# Shaping a Helical Minibinder Against a Rieske Domain

The starting design was a helical minibinder of 80 residues that laid its first and third helices against a loop-rich surface of the target, a Rieske domain-containing protein from Chryseobacterium. All structures and binding outcomes described here were computational predictions, and none was measured in an experiment.

Target sequence, possibly one domain of the full protein: MASWEEIKEGEAKVIKHEGESFAVYKEKEGKIHVLKSTCPHVHCEVRWNSAELSWDCPCHGSRFNVNGKMLTGPTVKDLQRIDIEEGE

Starting binder: SLRALMERRFGESHRSLLREFRNNPEYRHLLRSPEFRRQLKAGFRNFIRMNFPNISPERRELFFARSDEMADYYLALYAQ

The two are predicted to dock like this:
Amino acid sequence: MASWEEIKEGEAKVIKHEGESFAVYKEKEGKIHVLKSTCPHVHCEVRWNSAELSWDCPCHGSRFNVNGKMLTGPTVKDLQRIDIEEGE
Amino acid sequence: SLRALMERRFGESHRSLLREFRNNPEYRHLLRSPEFRRQLKAGFRNFIRMNFPNISPERRELFFARSDEMADYYLALYAQ
Repeated sequence: MASWEEIKEGEAKVIKHEGESFAVYKEKEGKIHVLKSTCPHVHCEVRWNSAELSWDCPCHGSRFNVNGKMLTGPTVKDLQRIDIEEGE
Repeated sequence: SLRALMERRFGESHRSLLREFRNNPEYRHLLRSPEFRRQLKAGFRNFIRMNFPNISPERRELFFARSDEMADYYLALYAQ
């Protein structure tokens, strides 16, 4: 997981690693949230919405919070959260 | 056209939701949830905002209204 360090506090980035994509957000306090970036609805890649602090799917409009919880449909599932050790 | 693209995408969403409810019957209670209904409509409206950010406010409201109607239509089909 090579590049969490490159993300500044308050910013988010989709990072590709070993053939998978991860949606990564770093809080202003430094805590890092890692989610799979693929929307479970039809497998589109989510995009960061800095105004709402959400991950938005452009294909059908689903939105997810920084913990991956679904905020709006049409998905009925959350994004998978990836647990990492602190400091990684 | 814009209308045709929107209708294709909502059809894709319909087929995907049908699959989810077939594969996960425990989710069918959501079909009667006002919260789920609002969340679905909000999702379709977000699709319009993300993909057509520069249309006039008047056109946007027409597409919002159409997307709400489609959501209600699909929800009614599954509630049977």

On binder helix 1, Arg9 and Glu12 hydrogen-bonded to target His60, Ser16 hydrogen-bonded to target His41, and Glu20 formed a salt bridge with target Lys77. Helix 3 ran along two stretches of the target, Met70 to Val76 and Asp56 to Arg63. Between these helices, binder Tyr27 reached the target from a loop.

Each mutant was made from, and compared with, the best design up to that point, called the parent sequence. All edits were in the binder.

## Helix 1, the loop and the contact with target Pro58

The first mutant combined Leu17→Ile and Tyr27→Leu. Leu17, on helix 1, had rested on target Pro74, and Tyr27 on target Val76. The mutant was predicted to bind worse and was set aside. Ile17 touched target His60 as well as Pro74, but Leu27 only grazed Val76. Lost packing in the loop may have contributed, although the pair could not establish that.

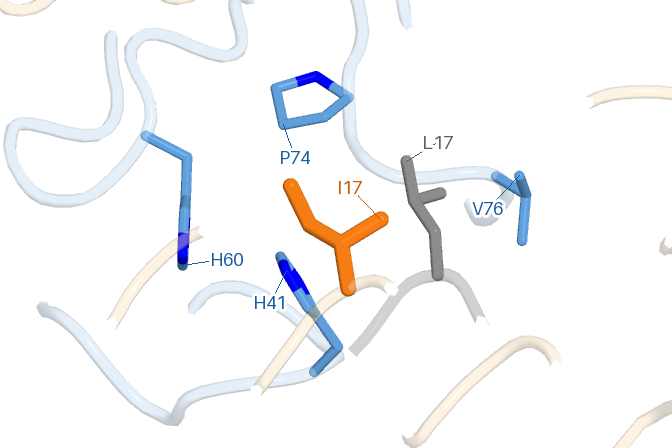
Leu17→Ile near target His41, His60, Pro74 and Val76, with the old side chain in gray, the new one in orange and target residues in blue. Here and below, any dashes link polar atoms that lie close in one sampled model; the discussion ignores those that don't recur across predictions.

Leu17→Ile was then made alone, again altering the contact with target Pro74. Predicted binding was greatly reduced, and the binder could not be placed reliably. Isoleucine branches closer to the backbone than leucine, a shape that may have fitted poorly in this parent sequence. Why it cost less alongside Leu27 was unclear.

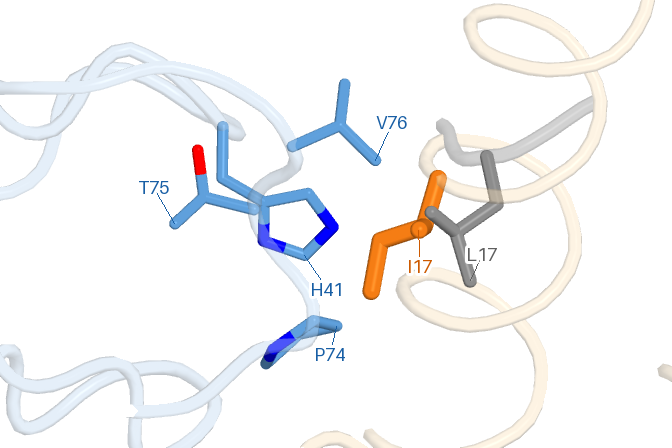
Leu17→Ile, superimposed on the parent's pose, with target His41, Pro74, Thr75 and Val76.

On helix 3, Asn51→His replaced an amide that hydrogen-bonded to the backbone of target Pro58. This mutant was a poorer predicted binder and was not kept. Its position on the target was uncertain, and since histidine can also donate a hydrogen bond, no clear chemical cause emerged.

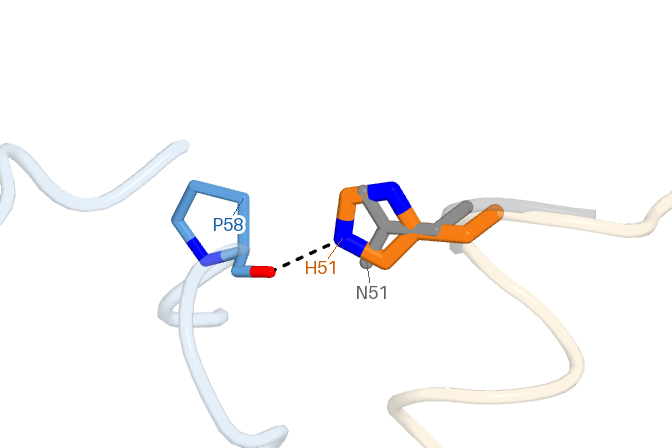
Asn51→His beside target Pro58.

The next mutant joined Leu17→Ile with Asn51→His, changing the contacts with target Pro74 and Pro58 together. It was predicted to bind much worse and had no well-defined binding mode. Evidently neither edit compensated for the other, and the starting design remained the parent sequence.

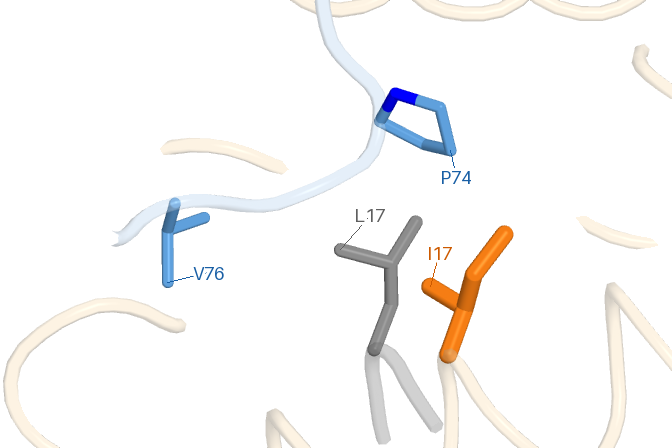
Leu17→Ile with target Pro74 and Val76.

Asn51→His was also paired with Phe10→Val. Whereas Asn51 bonded to target Pro58, Phe10 on helix 1 had no consistent contact with the target. Predicted binding was improved, and both edits entered the parent sequence.

His51 preserved the bond to the Pro58 backbone, and Val10 made no lasting contact. Elsewhere, the backbone of binder Ser13 gained a hydrogen bond to target His60, binder Gln39 packed against target Gly73, and binder Phe47 reached target Pro58. Because His51 alone had been unfavorable, Val10 appeared to matter indirectly, perhaps by changing how the helices settled. Whether it would have helped without His51 was not tested.

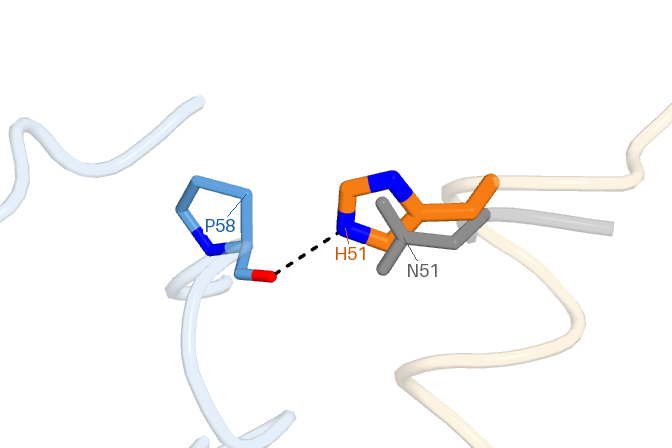
Asn51→His and the neighboring target residue Pro58.

## The face of helix 3 and its flanks

Phe36→Leu and Met50→Ala shortened two side chains on helix 3. In the new parent sequence, Phe36 lay against target Pro74, while Met50 stretched across target Arg47, Asp56, Cys57 and Pro58. The result was a far poorer predicted binder, with no dependable placement, and it was dropped. Alanine probably could not cover the surface that methionine had, though loss of the aromatic ring may also have counted.

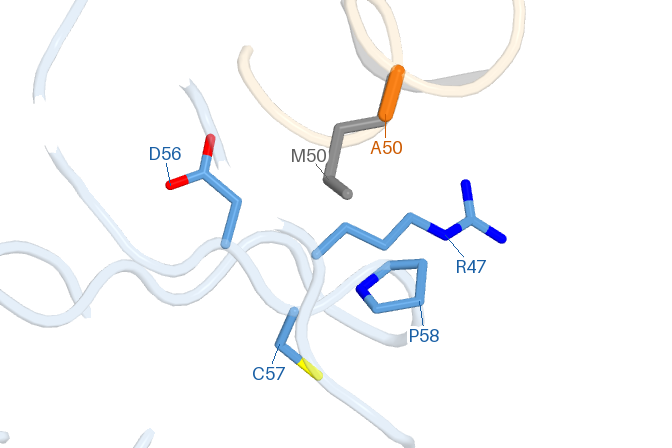
Met50→Ala, overlaid on the parent's pose, with target Arg47, Asp56, Cys57 and Pro58.

Ser16→Tyr and Gly43→Asn enlarged two small residues. Ser16, on helix 1, now brushed target Val42 and His60, and Gly43, on helix 3, lay just within reach of target His60, Gly61, Thr72, Gly73 and Pro74. Predicted binding was sharply reduced, and neither edit was retained. No convincing complex emerged. Glycine may have let the helix approach the target loops closely, leaving little room for asparagine, but the bulky tyrosine could also have interfered.

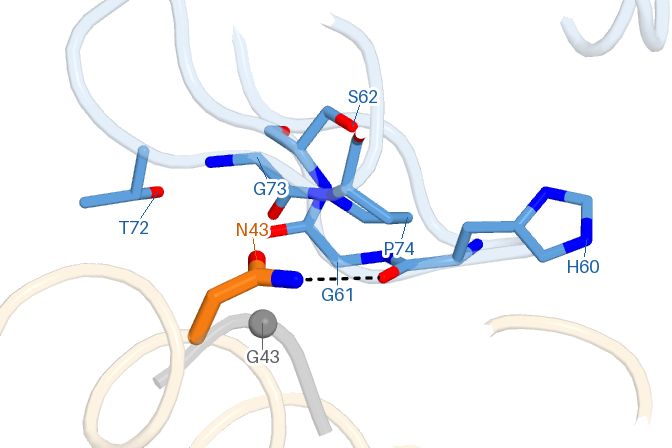
Gly43→Asn among target His60, Gly61, Ser62, Thr72, Gly73 and Pro74.

In the binder loop, Tyr27→Phe removed the hydroxyl from a ring that, in this parent sequence, only skimmed target Lys77. Predicted binding was essentially unchanged, so tyrosine stayed. Phe27 packed against target Val76. The hydroxyl therefore seemed dispensable, and the Val76 contact alone brought no evident gain.

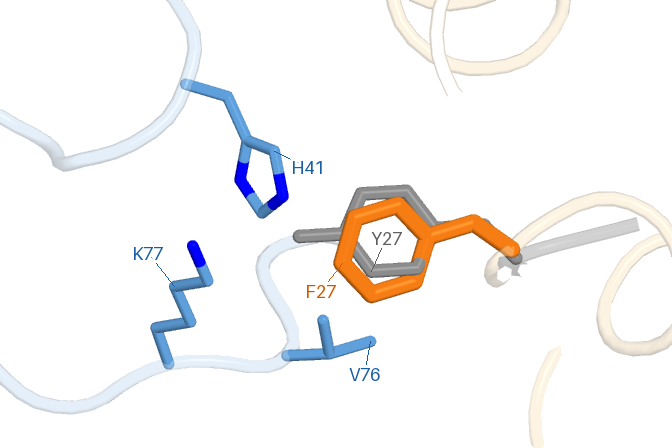
Tyr27→Phe near target His41, Val76 and Lys77.

Phe47→Met and Met50→Phe exchanged two side chains a turn apart on helix 3. Phe47 had covered target Pro58, Cys59 and His60, and Met50 the adjoining target patch of Arg47 and Asp56 to Pro58. The mutant was predicted to bind far worse and was discarded. Its docking was unresolved. Since overall composition was preserved, shape at one or both sites probably mattered beyond simple hydrophobicity.

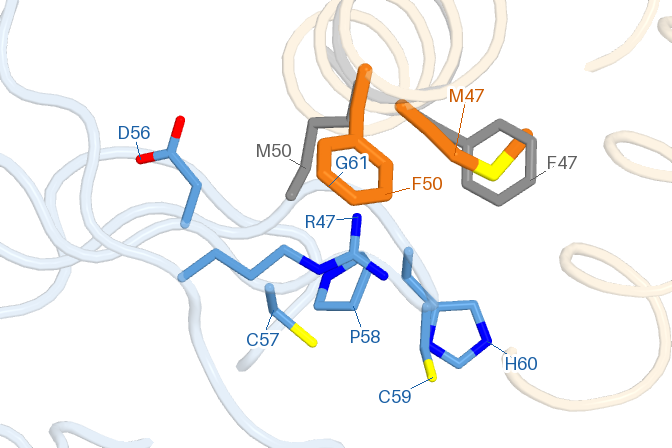
Phe47→Met and Met50→Phe, superimposed on the parent's pose, with target Arg47 and Asp56 through Gly61.

Another helix 3 mutant carried Gln39→Glu and Gly43→Leu. Gln39 had touched target Thr72 and Gly73 and hydrogen-bonded to the Gly73 backbone, while Gly43 lay lightly against the target loops. Predicted binding fell steeply, and the parent sequence stood. The model offered no trustworthy arrangement. Charged glutamate lacks the amide donor of glutamine, and leucine needs much more room than glycine, so either edit could have been responsible.

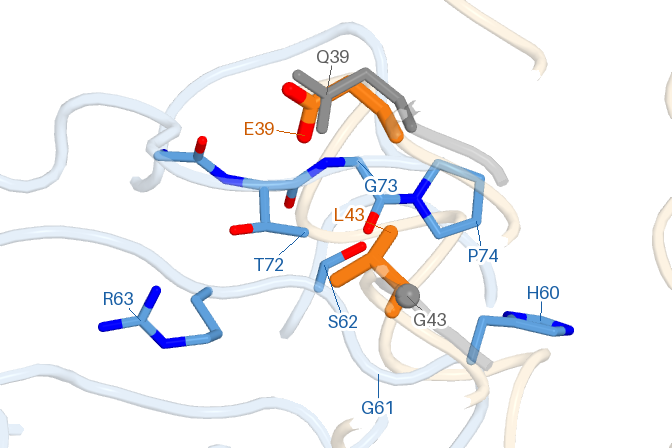
Gln39→Glu and Gly43→Leu, overlaid on the parent's pose, with target His60 through Arg63 and Leu71 through Pro74.

Ser13→Thr and Ala42→Met altered both contacting helices. Ser13 had hydrogen-bonded to the backbone of target Cys59 and, through its own backbone, to target His60, while Ala42 scarcely reached target Thr72. This was a much poorer predicted binder and was not carried forward. With its orientation uncertain, the cause could only be inferred: the added methyl of threonine may have disturbed the hydrogen bonds, or methionine may have crowded the target loop.

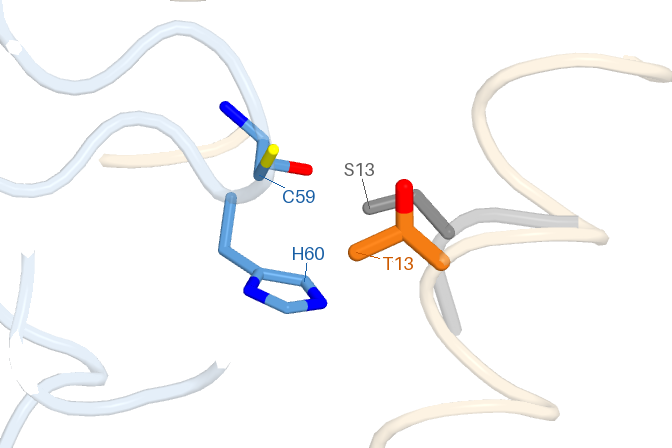
Ser13→Thr, placed on the parent's pose, with target Cys59 and His60.

## Around target His41 and Gly61

Tyr27→Trp put a larger ring system at the loop position where tyrosine made glancing contact with target Lys77. The mutant was predicted to bind better and became the parent sequence. Trp27 packed against target His41, Val76 and Lys77, and binder Phe21 also came to rest on His41 and Val76, although binder Ser13 lost its backbone bond to target His60. The broad indole probably bridged a patch that tyrosine, phenylalanine and leucine reached only in part.

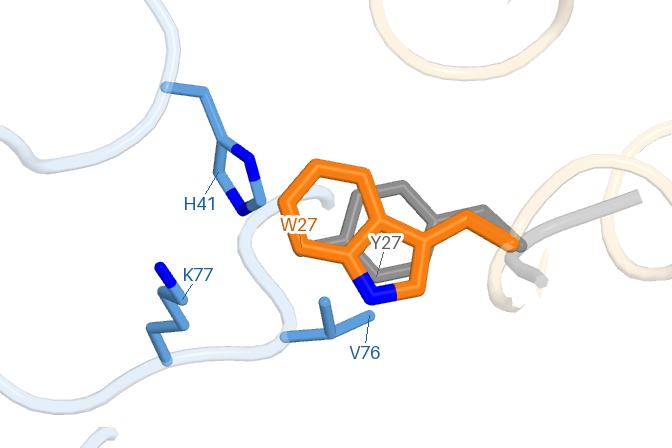
Tyr27→Trp near target His41, Val76 and Lys77.

Asn46→Gln lengthened a helix 3 side chain by one methylene. Asn46 had hydrogen-bonded to target Asp56 and the backbone of target Gly61, while packing against Gly61 and Arg63. Predicted binding was greatly reduced, so asparagine was kept. Gln46 still bonded to Asp56 and touched Gly61, but the backbone bond and Arg63 contact disappeared, and binder Phe47 lost contact with target His60. The shorter amide apparently had the reach needed to engage both polar partners at once.

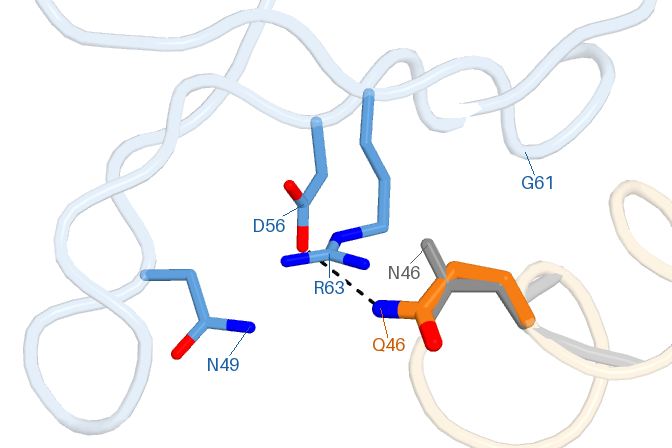
Asn46→Gln with target Asn49, Asp56, Gly61 and Arg63.

On helix 1, Leu17→Ile was next combined with Arg19→Ala. Leu17 by now contacted target His41, His60 and Pro74, whereas Arg19 had no regular partner on the target. The pair gave a better predicted binder, and both edits were carried forward.

Ile17 retained both histidine contacts and exchanged target Pro74 for Val42, while binder Glu20 gained packing against target His41. The earlier edits may have created a setting that suited isoleucine, or alanine may have helped by favoring the helix or removing a charge. Neither edit was tested alone in this background, so the credit could not be divided.

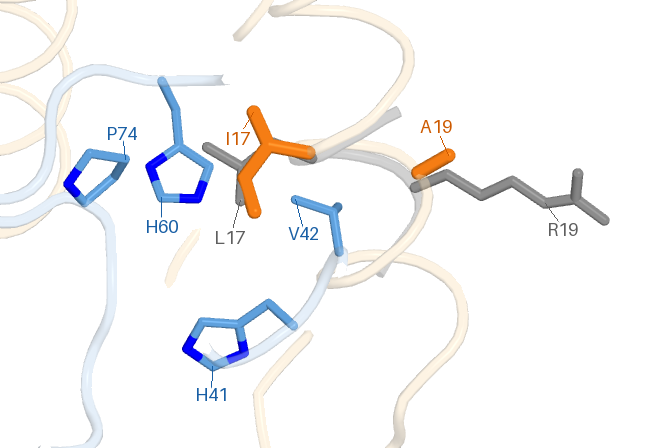
Leu17→Ile and Arg19→Ala with target His41, Val42, His60 and Pro74.

## Along the target loop from Thr72 to Pro74

Gln39→His and Ala42→Thr changed adjacent turns of helix 3. Gln39 had packed against target Gly73 and bonded to its backbone, and Ala42 had lightly touched target Thr72. The mutant was predicted to bind much worse and was set aside. His39 remained against Gly73 without the hydrogen bond, and Thr42 found no consistent contact. Loss of that bond was a plausible cause, though an effect of threonine could not be excluded.

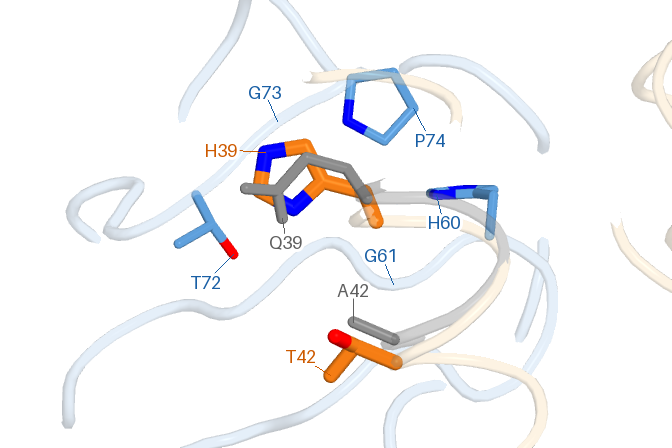
Gln39→His and Ala42→Thr, with the parent binder laid onto the mutant's pose, near target His60, Gly61 and Thr72 through Pro74.

Phe36→Asn and Phe44→Leu replaced two helix 3 rings, which had rested on target Pro74 and His60, respectively. Predicted binding was severely reduced, and the edits were not adopted. The complex could not be modelled with confidence. Aromatic faces often pack well against proline and histidine rings, so losing either contact may have been costly.

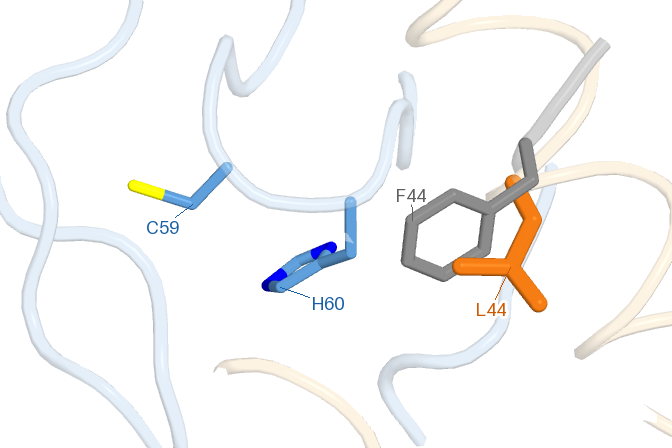
Phe44→Leu, superimposed on the parent's pose, with target Cys59 and His60.

## The interface as a whole

The best design carried Phe10→Val, Leu17→Ile, Arg19→Ala, Tyr27→Trp and Asn51→His. It was predicted to bind far better than the starting design, and its interface was modelled with confidence.

Final binder: SLRALMERRVGESHRSILAEFRNNPEWRHLLRSPEFRRQLKAGFRNFIRMHFPNISPERRELFFARSDEMADYYLALYAQ

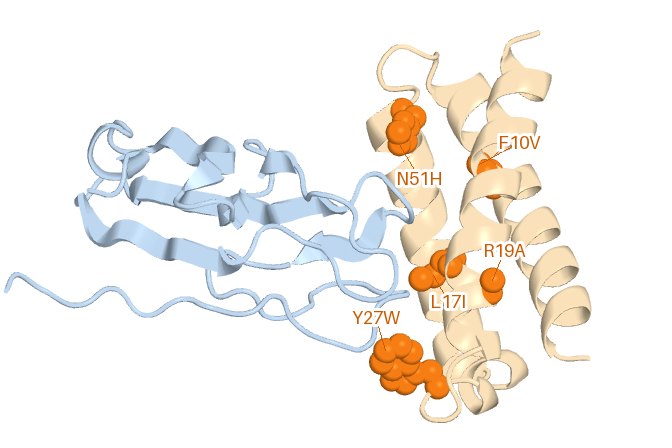
The final complex, with the target in pale blue, the binder in pale orange and side chains that differ from the starting design as orange spheres.

The predictions favored a binder that covered the target loops with closely fitted nonpolar side chains. A large aromatic residue at binder position 27, supported by Phe21 and Leu30, covered the target patch of His41, Val76 and Lys77. Binder Phe36 and Leu40 met target Pro74, binder Phe44 and Phe47 met target His60, and the long, flexible Met50 spanned target Arg47 and Asp56 to Pro58. An aliphatic residue at position 17 lay against target His41 and His60.

They also favored polar groups placed to reach the target backbone: binder Ser13 to target Cys59, Gln39 to target Gly73, Asn46 to target Gly61 and His51 to target Pro58. The short amide at position 46, which also engaged target Asp56, had the most direct support.

The predictions argued against lengthening Asn46 and, less certainly because the edits came in pairs, against enlarging Gly43, adding bulk at positions 13, 16 or 42, replacing Gln39, or shrinking or exchanging the large hydrophobic residues of helix 3. Ile17 and His51 were each unfavorable alone in the starting design and were favored only in combination with other edits.